# A minibinder against a response regulator receiver protein

The target, a response regulator receiver protein from Bacteroidota: MIKSNPKIFIVDDELLLSEMLTDYLKDQYEGFQIQSFSTGEACLQSLGEQPDVVVLDYYLNSKERDAANGIDILKQIKKRKRALPVIMLSSQESYGTAAQTIMYGAVHYVIKGQDAFKEIFELIKANV

The starting minibinder, 91 residues long: NNYTEADQREIARKAAEPLRKDYPVQARLLLLVFEENINMMRYFFKNVMSGKLTLKHTMEFVQLIVIFMIDKAEDGEPIPPEILELARKLQ

Predicted structure:
């Protein structure tokens, strides 16, 4: 891990999961600066704050009519900040979905489950 | 558990080897995509190591790669020429 205070964006409309992941990551390293967004649009509007990594939920359109799904947000992030690592997070185990997100520039696709938070932490360390 | 990139690539390559006899174009496309996208190679490697990767899943993977490459080409995005050639053959 190269930076002393990496800035992490978490984009997930499941508020409890975002809070749990934030608590987990801060417990691993209190130097993480973590900001959560419940929509992809809010995340996109804040990219000027220069996050070092984005954890992005695949299913983002549950609460706002015009919220883009995770793959559309991934595409827009990569269009603006090609080098910004994006870790996909999803409840769905699908080779097709995983392949799609990685083809569009995600560094990895993590399935929500017992070891997901540990896997996200390791991926953050490898990419910041 | 601490596989080097070279180890990961060899395991991913060997997992694609059974395709070469009956699906040589698909196998070549998959291997070229691994060269171009290390994260795709590593995802494939992880699924090989989990023991859950099947021929059916591998062929679905290749078909989605084909669809994505054709879509990117139609949008005018640069694609390595051999990858696009193989994707069009499988279209």
């Amino acid at each position: 891990m190269i930076k002393s205070n990496p800035k992490i964006f978490i984009v997930d409309d499941e508020l409890l999961l975002s809070e749990m992941l934030t608590d987990y990551l801060k417990d691993q390293y209190e130097g993480f600066q973590i900001q959560s967004f419940s929509t992809g649009e809010a995340c996109l509007q804040s990219l000027g704050e220069q996050p070092d990594v984005v954890v992005l939920d695949y299913y983002l359109n549950s609460k706002e009519r015009d919220a883009a799904n995770g793959i559309d947000i991934l595409k827009q992030i990569k269009k603006r900040k090609r080098a910004l690592p994006v870790i996909m997070l999803s409840s769905q185990e699908s080779y097709g979905t995983a392949a799609q997100t990685i083809m569009y520039g995600a560094v990895h696709y993590v399935i929500k489950g017992q070891d997901a938070f540990k896997e996200i932490f390791e991926l953050i360390k490898a990419n910041v | 558990n601490n596989y080097t990139e070279a180890d990961q690539r060899e395991i991913a390559r060997k997992a694609a080897e059974p395709l070469r006899k009956d699906y040589p174009v698909q196998a070549r496309l998959l291997l070229l995509v691994f060269e171009e996208n290390i994260n795709m190679m590593r995802y494939f490697f992880k699924n090989v190591m989990s023991g859950k990767l099947t021929l059916k899943h591998t062929m679905e993977f290749v078909q989605l790669i084909v669809i994505f490459m054709i879509d990117k080409a139609e949008d005018g995005e640069p694609i390595p020429p051999e990858i696009l050639e193989l994707a069009r053959k499988l279209q």

The site is a largely hydrophobic target helix running from Tyr95 to Tyr104, plus nearby Val107 and His108. Binder helix 3 lays Met40 and Tyr43 against it, helix 4 adds Phe61, Leu64 and Phe68, and several binder residues gather around target Tyr95. All structures and binding effects here are computed, not measured. Each variant is compared with the parent, the best design up to that point.

## Along the target helix

Our model suggests that N39A, K52R and F68Q together hinder recognition of the target. In the parent, binder Asn39 rests on target Val107 and Phe68 on target Met103, while Lys52 only grazes the surface. The variant cannot be placed reliably, so its contacts offer no explanation, and the starting design stays.

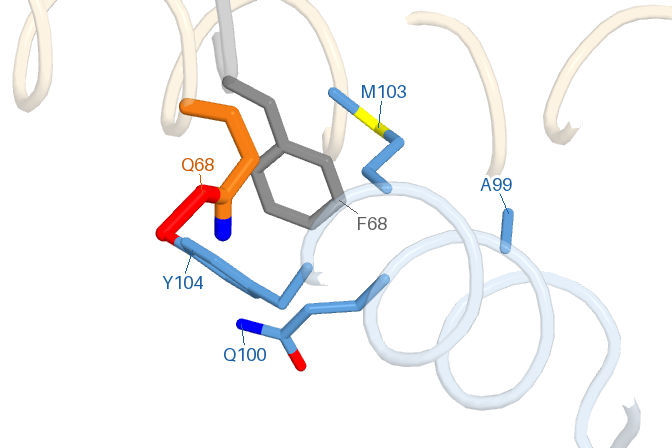
F68Q beside target Met103 and Tyr104, with the old side chain gray, the new one orange and target residues blue. Here and below, any dashes link polar atoms that lie close in one sampled model; some don't hold up in repeat predictions, and the text doesn't count them.

The way I see it, combining N37T, L53M and H57V is a predicted loss for binding. Binder Leu53 and His57 both lie against target Tyr95 in the parent, and Asn37 skims target Ile102 and Met103. Again there is no trustworthy model of the complex, so I cannot apportion blame. None of the edits is kept.

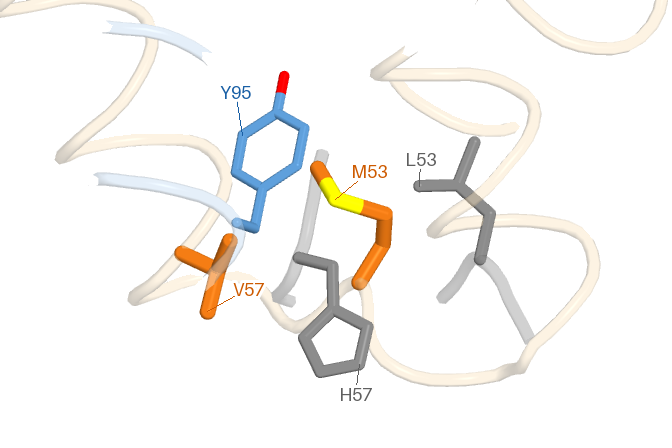
H57V and L53M around target Tyr95.

## Around target Tyr95 and Ala99

There is reason to expect that F61I makes binding much stronger. Binder Ile61 meets target Tyr95 and Ala99, as the phenylalanine does. Around it, binder Tyr43 gains contact with Tyr95 and Leu64 with target Gln100, although Asn47 loses its hydrogen bond to Tyr95. I infer that isoleucine's shape lets the neighbouring side chains settle better. This variant becomes the parent.

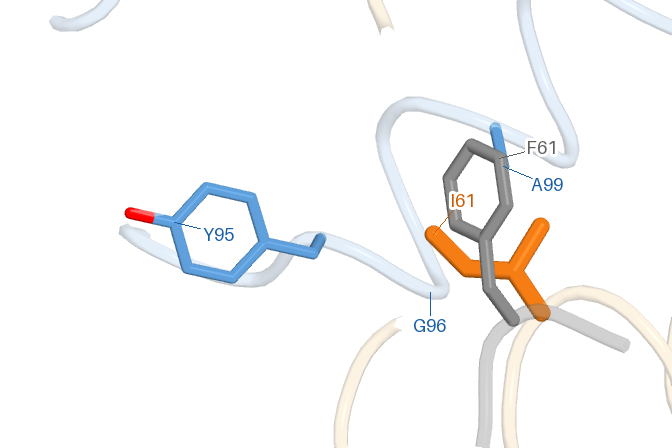
F61I facing target Tyr95, Gly96 and Ala99.

Our model suggests that N47M has little effect on recognition. Either side chain lies against target Tyr95. Binder Tyr43 and Leu53 lose contact with that ring, and binder Lys46 trades its salt bridge to target Glu119 for packing against His108, with no evident net cost. Asn47 stays.

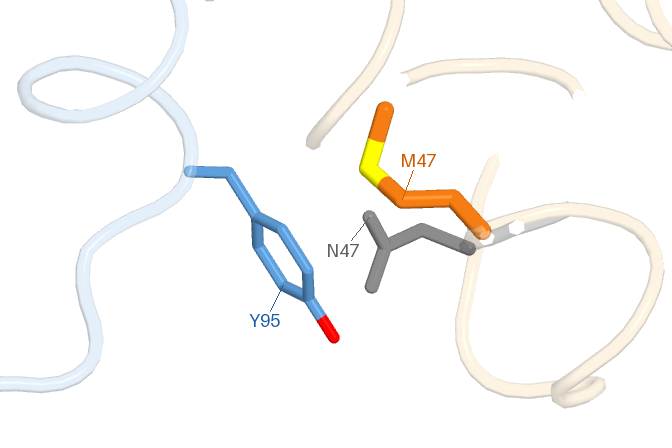
N47M next to target Tyr95.

As I read the prediction, I61L is a large loss for binding. Where isoleucine sits against target Tyr95 and Ala99, leucine hardly reaches them, and binder Lys46 loses its salt bridge. The two are isomers, so shape is the likely cause: isoleucine branches nearer the backbone and may fill space that leucine leaves empty. The parent keeps Ile61.

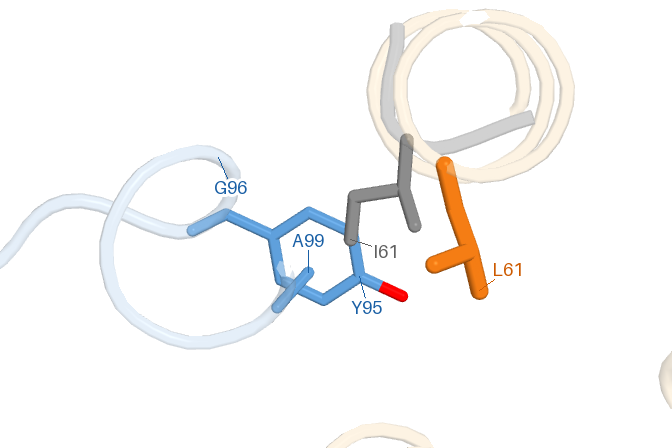
I61L with target Tyr95, Gly96 and Ala99.

We can expect L53W to make binding neither stronger nor weaker. Tryptophan takes over leucine's contact with target Tyr95, while binder Lys46 again exchanges target Glu119 for His108. This loop position seems to have room for a large ring without profiting from it, and Leu53 remains.

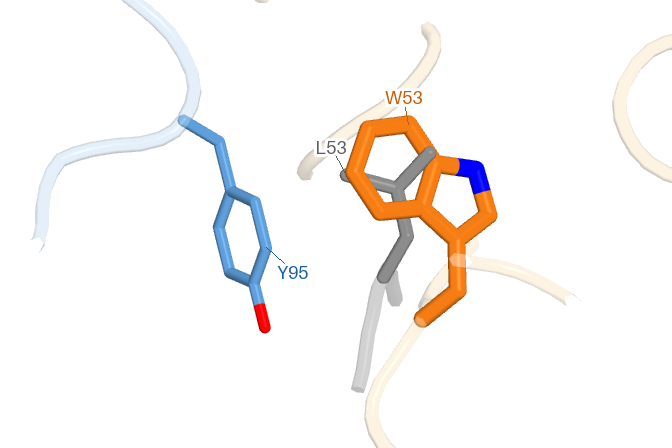
L53W beside target Tyr95.

## Across the hydrophobic face

The model suggests that F68L hinders recognition. In the current parent, binder Phe68 spans target Met103 and Tyr104. Leucine reaches only Met103, and binder Ile65 loses its own contact with that methionine. Thinner packing with nothing in return is a plausible cause, and the edit is dropped.

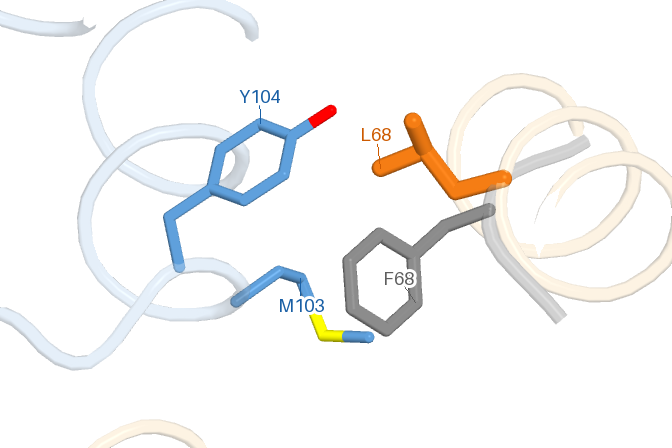
F68L opposite target Met103 and Tyr104.

To my eye, M40I with K52M and L53I is a heavy predicted loss. Binder Ile40 keeps methionine's partners, target Ala99, Ile102 and Met103. Binder Met52 gains packing and a backbone hydrogen bond with target Tyr95, but Ile53 slips off that ring and Leu64 leaves target Gln100. A β-branched residue may fit poorly at position 40, though these edits cannot be separated. The parent stands.

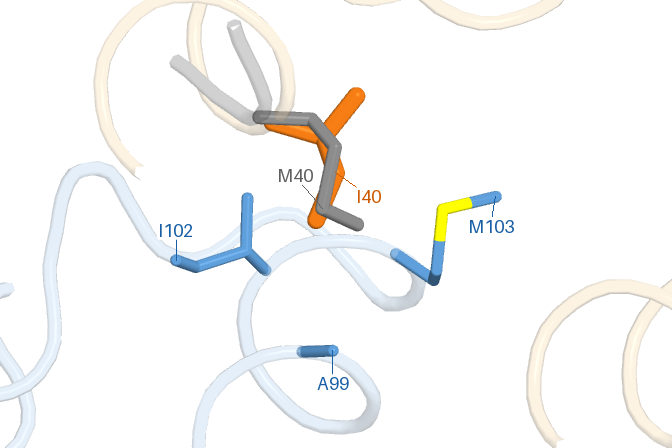
M40I among target Ala99, Ile102 and Met103.

There is reason to expect that L53F, H57V and I61Y together make binding much weaker. Binder Phe53 and Val57 still meet target Tyr95, but Tyr61 retains only Ala99, and Leu64 loses target Gln100. I suspect the bulky tyrosine, since phenylalanine also does poorly there, but it is not tested alone. All three edits are set aside.

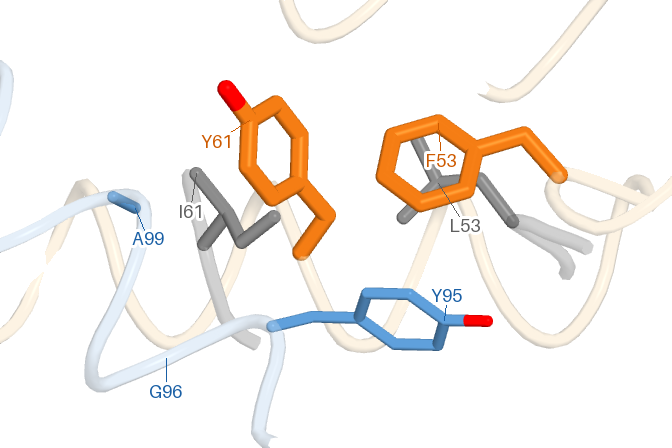
I61Y and L53F near target Tyr95, Gly96 and Ala99.

Our model suggests that N1F, N39I and I65M jointly hinder recognition severely. Binder Phe1 has no lasting contact, Ile39 adds target Ile102 to Val107, and Met65 stays on target Met103. Meanwhile binder Tyr43 loses target His108, and Lys46 its salt bridge. Helix 3 may be seated less well, though no single edit can be blamed. The parent is unchanged.

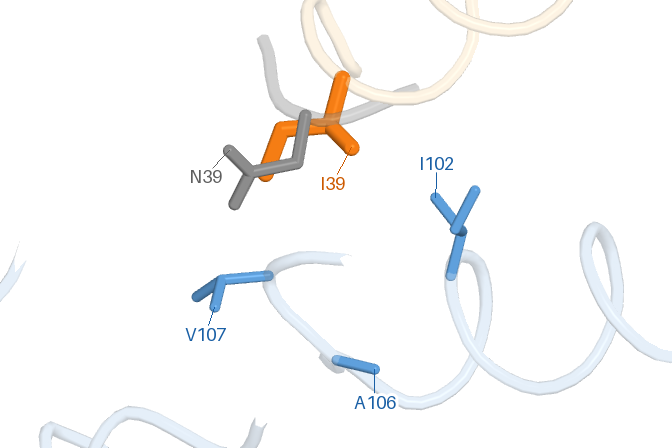
N39I alongside target Ile102, Ala106 and Val107.

## Around target Met103 and Tyr104

The way I see it, F68A is a predicted gain for binding. Alanine still contacts target Met103 and Tyr104. Binder Met69 now reaches Met103, and binder Asp71 forms a salt bridge to target Lys75 and a hydrogen bond to Tyr104, although Tyr43 leaves target Tyr95. Perhaps a methyl group lets helix 4 approach closely, whereas leucine gives up the ring's reach without freeing enough room. This variant is the new parent.

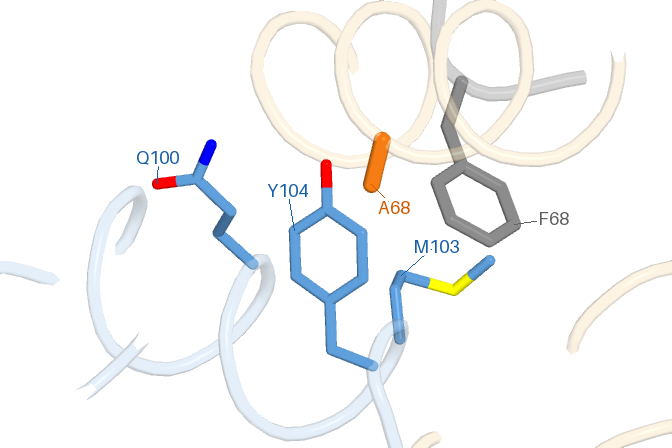
F68A with target Gln100, Met103 and Tyr104.

D71T can be expected to make binding weaker. Threonine still leans on target Tyr104, but it is uncharged and makes neither the salt bridge to target Lys75 nor the hydrogen bond to Tyr104. Binder Asn37 also loses a hydrogen bond to the backbone of target Ile102. New contacts, including binder Tyr43 with target Tyr109, apparently fail to compensate, so Asp71 stays.

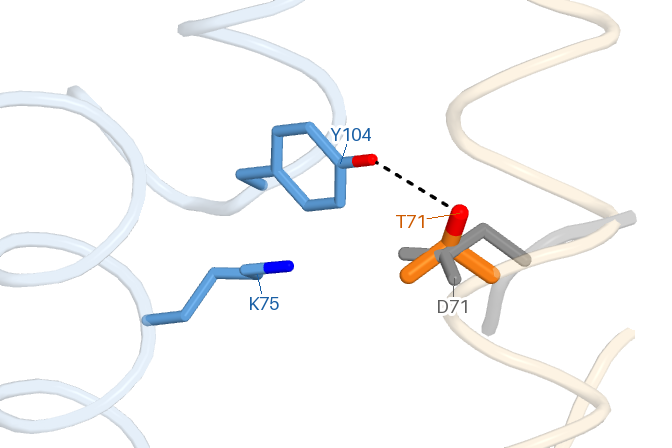
D71T near target Lys75 and Tyr104.

The model suggests that D71P greatly hinders recognition. Proline loses both of aspartate's polar interactions and only brushes target Tyr104. It also lacks a backbone amide hydrogen and may distort helix 4, which could explain why it costs more than threonine. It is not carried forward.

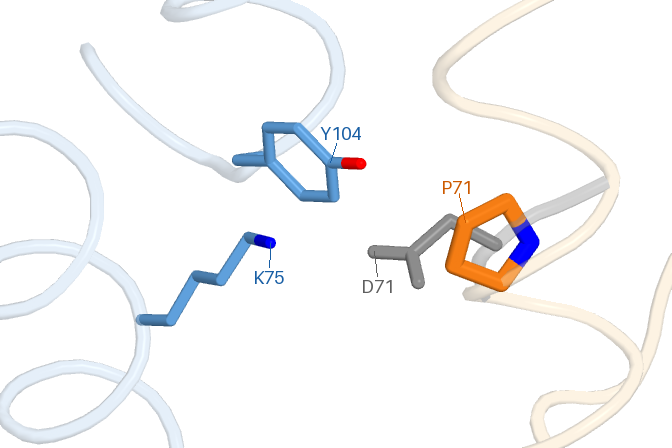
D71P with target Lys75 and Tyr104.

## Beside target Val107

On my reading of the model, N39D is a non-event for binding. Aspartate has nearly the shape of asparagine and rests on target Val107 in its place. The added charge seems tolerated, as does the loss of binder Asn37's hydrogen bond to target Ile102. The parent keeps Asn39.

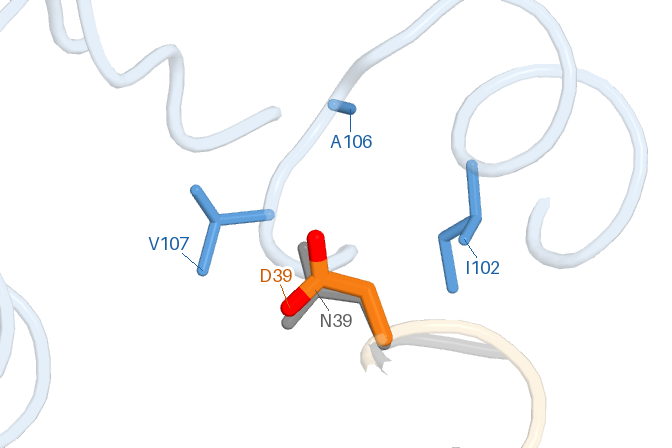
N39D beside target Ile102, Ala106 and Val107.

## Binder helix 4 and its neighbours

There is reason to expect that I65Q leaves binding about as strong as before. Glutamine keeps the contact with target Met103, presumably through its methylene groups. Binder Tyr43 gains a hydrogen bond to the backbone of target Tyr109 and Phe44 reaches target Tyr95, while Asn37 loses its hydrogen bond. With no net advantage, Ile65 remains.

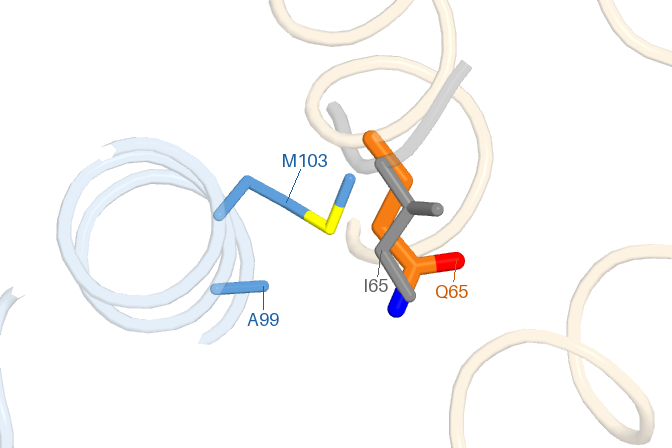
I65Q facing target Ala99 and Met103.

Our model suggests that I67L does not appreciably affect recognition. Binder Ile67 only skims target Gln100 and Tyr104 in this parent, and leucine makes no persistent contact, so there seems little to lose. The edit is not kept.

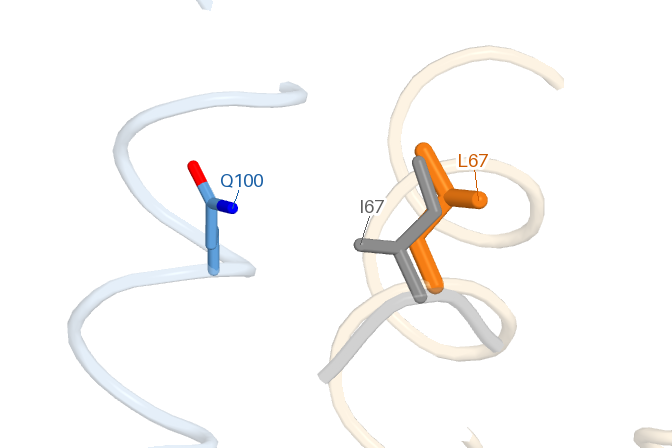
I67L near target Gln100.

As I see it, N47A, L64G and M69L together are a predicted gain. Binder Ala47 largely withdraws from target Tyr95, and Gly64 from target Gly96 and Gln100, while Leu69 holds the contact with target Met103. Binder Tyr43 returns to Tyr95. Less bulk may let the helices nest more comfortably, but the credit belongs to the set. All three edits enter the parent.

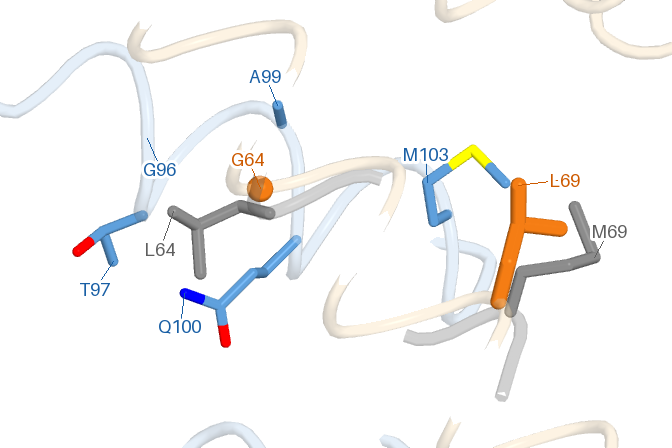
L64G and M69L along target Gly96, Ala99, Gln100 and Met103.

We can expect A47K, I61R and I67E together to make binding much weaker. Binder Lys47 reaches target Tyr95 as Tyr43 leaves it, and Arg61 still meets Tyr95 and Ala99. Binder Glu67 loosens the contact that Ile67 now makes with target Gln100. Burying arginine's charge at position 61 is my main suspect, though the other edits may contribute. The parent is retained.

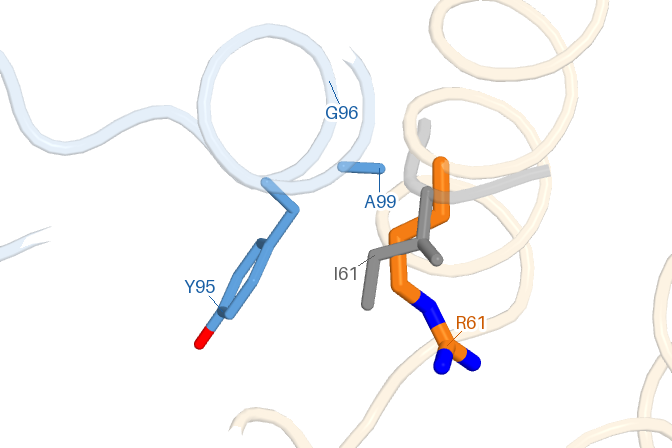
I61R opposite target Tyr95, Gly96 and Ala99.

## The interface as a whole

The best design carries N47A, F61I, L64G, F68A and M69L. Its interface is modelled with confidence, and its predicted binding is far better than that of the start.

Its sequence: NNYTEADQREIARKAAEPLRKDYPVQARLLLLVFEENINMMRYFFKAVMSGKLTLKHTMEIVQGIVIALIDKAEDGEPIPPEILELARKLQ

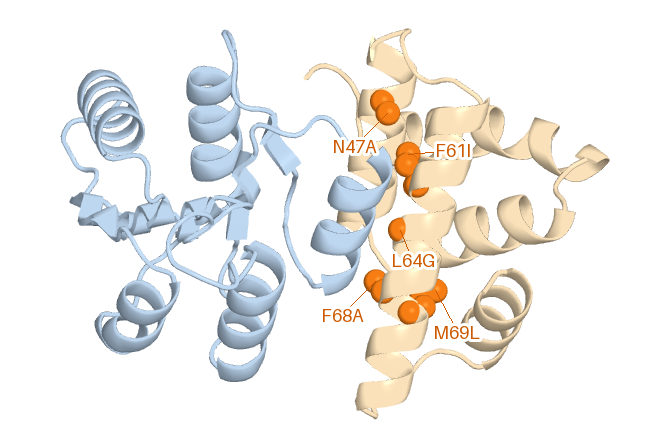
The final complex, with the target pale blue, the binder pale orange and side chains that differ from the start as orange spheres.

The predictions favor a closely fitted hydrophobic face against the target helix. The clearest preference is for isoleucine at binder position 61, against target Tyr95 and Ala99. At the other end, they favor alanine at 68, against target Met103 and Tyr104, and aspartate at 71, pairing with target Lys75 and Tyr104. Binder Met40 and Tyr43 cover the surface around target Ile102, although neither is varied alone. Small residues at binder positions 47 and 64 are favored in combination with leucine at 69.

Binder positions 39, 47, 53, 65 and 67 each tolerate the one edit tried there alone. The choices to avoid are leucine or phenylalanine at 61, and probably tyrosine or arginine too, along with leucine at 68 and threonine or proline in place of the charged Asp71.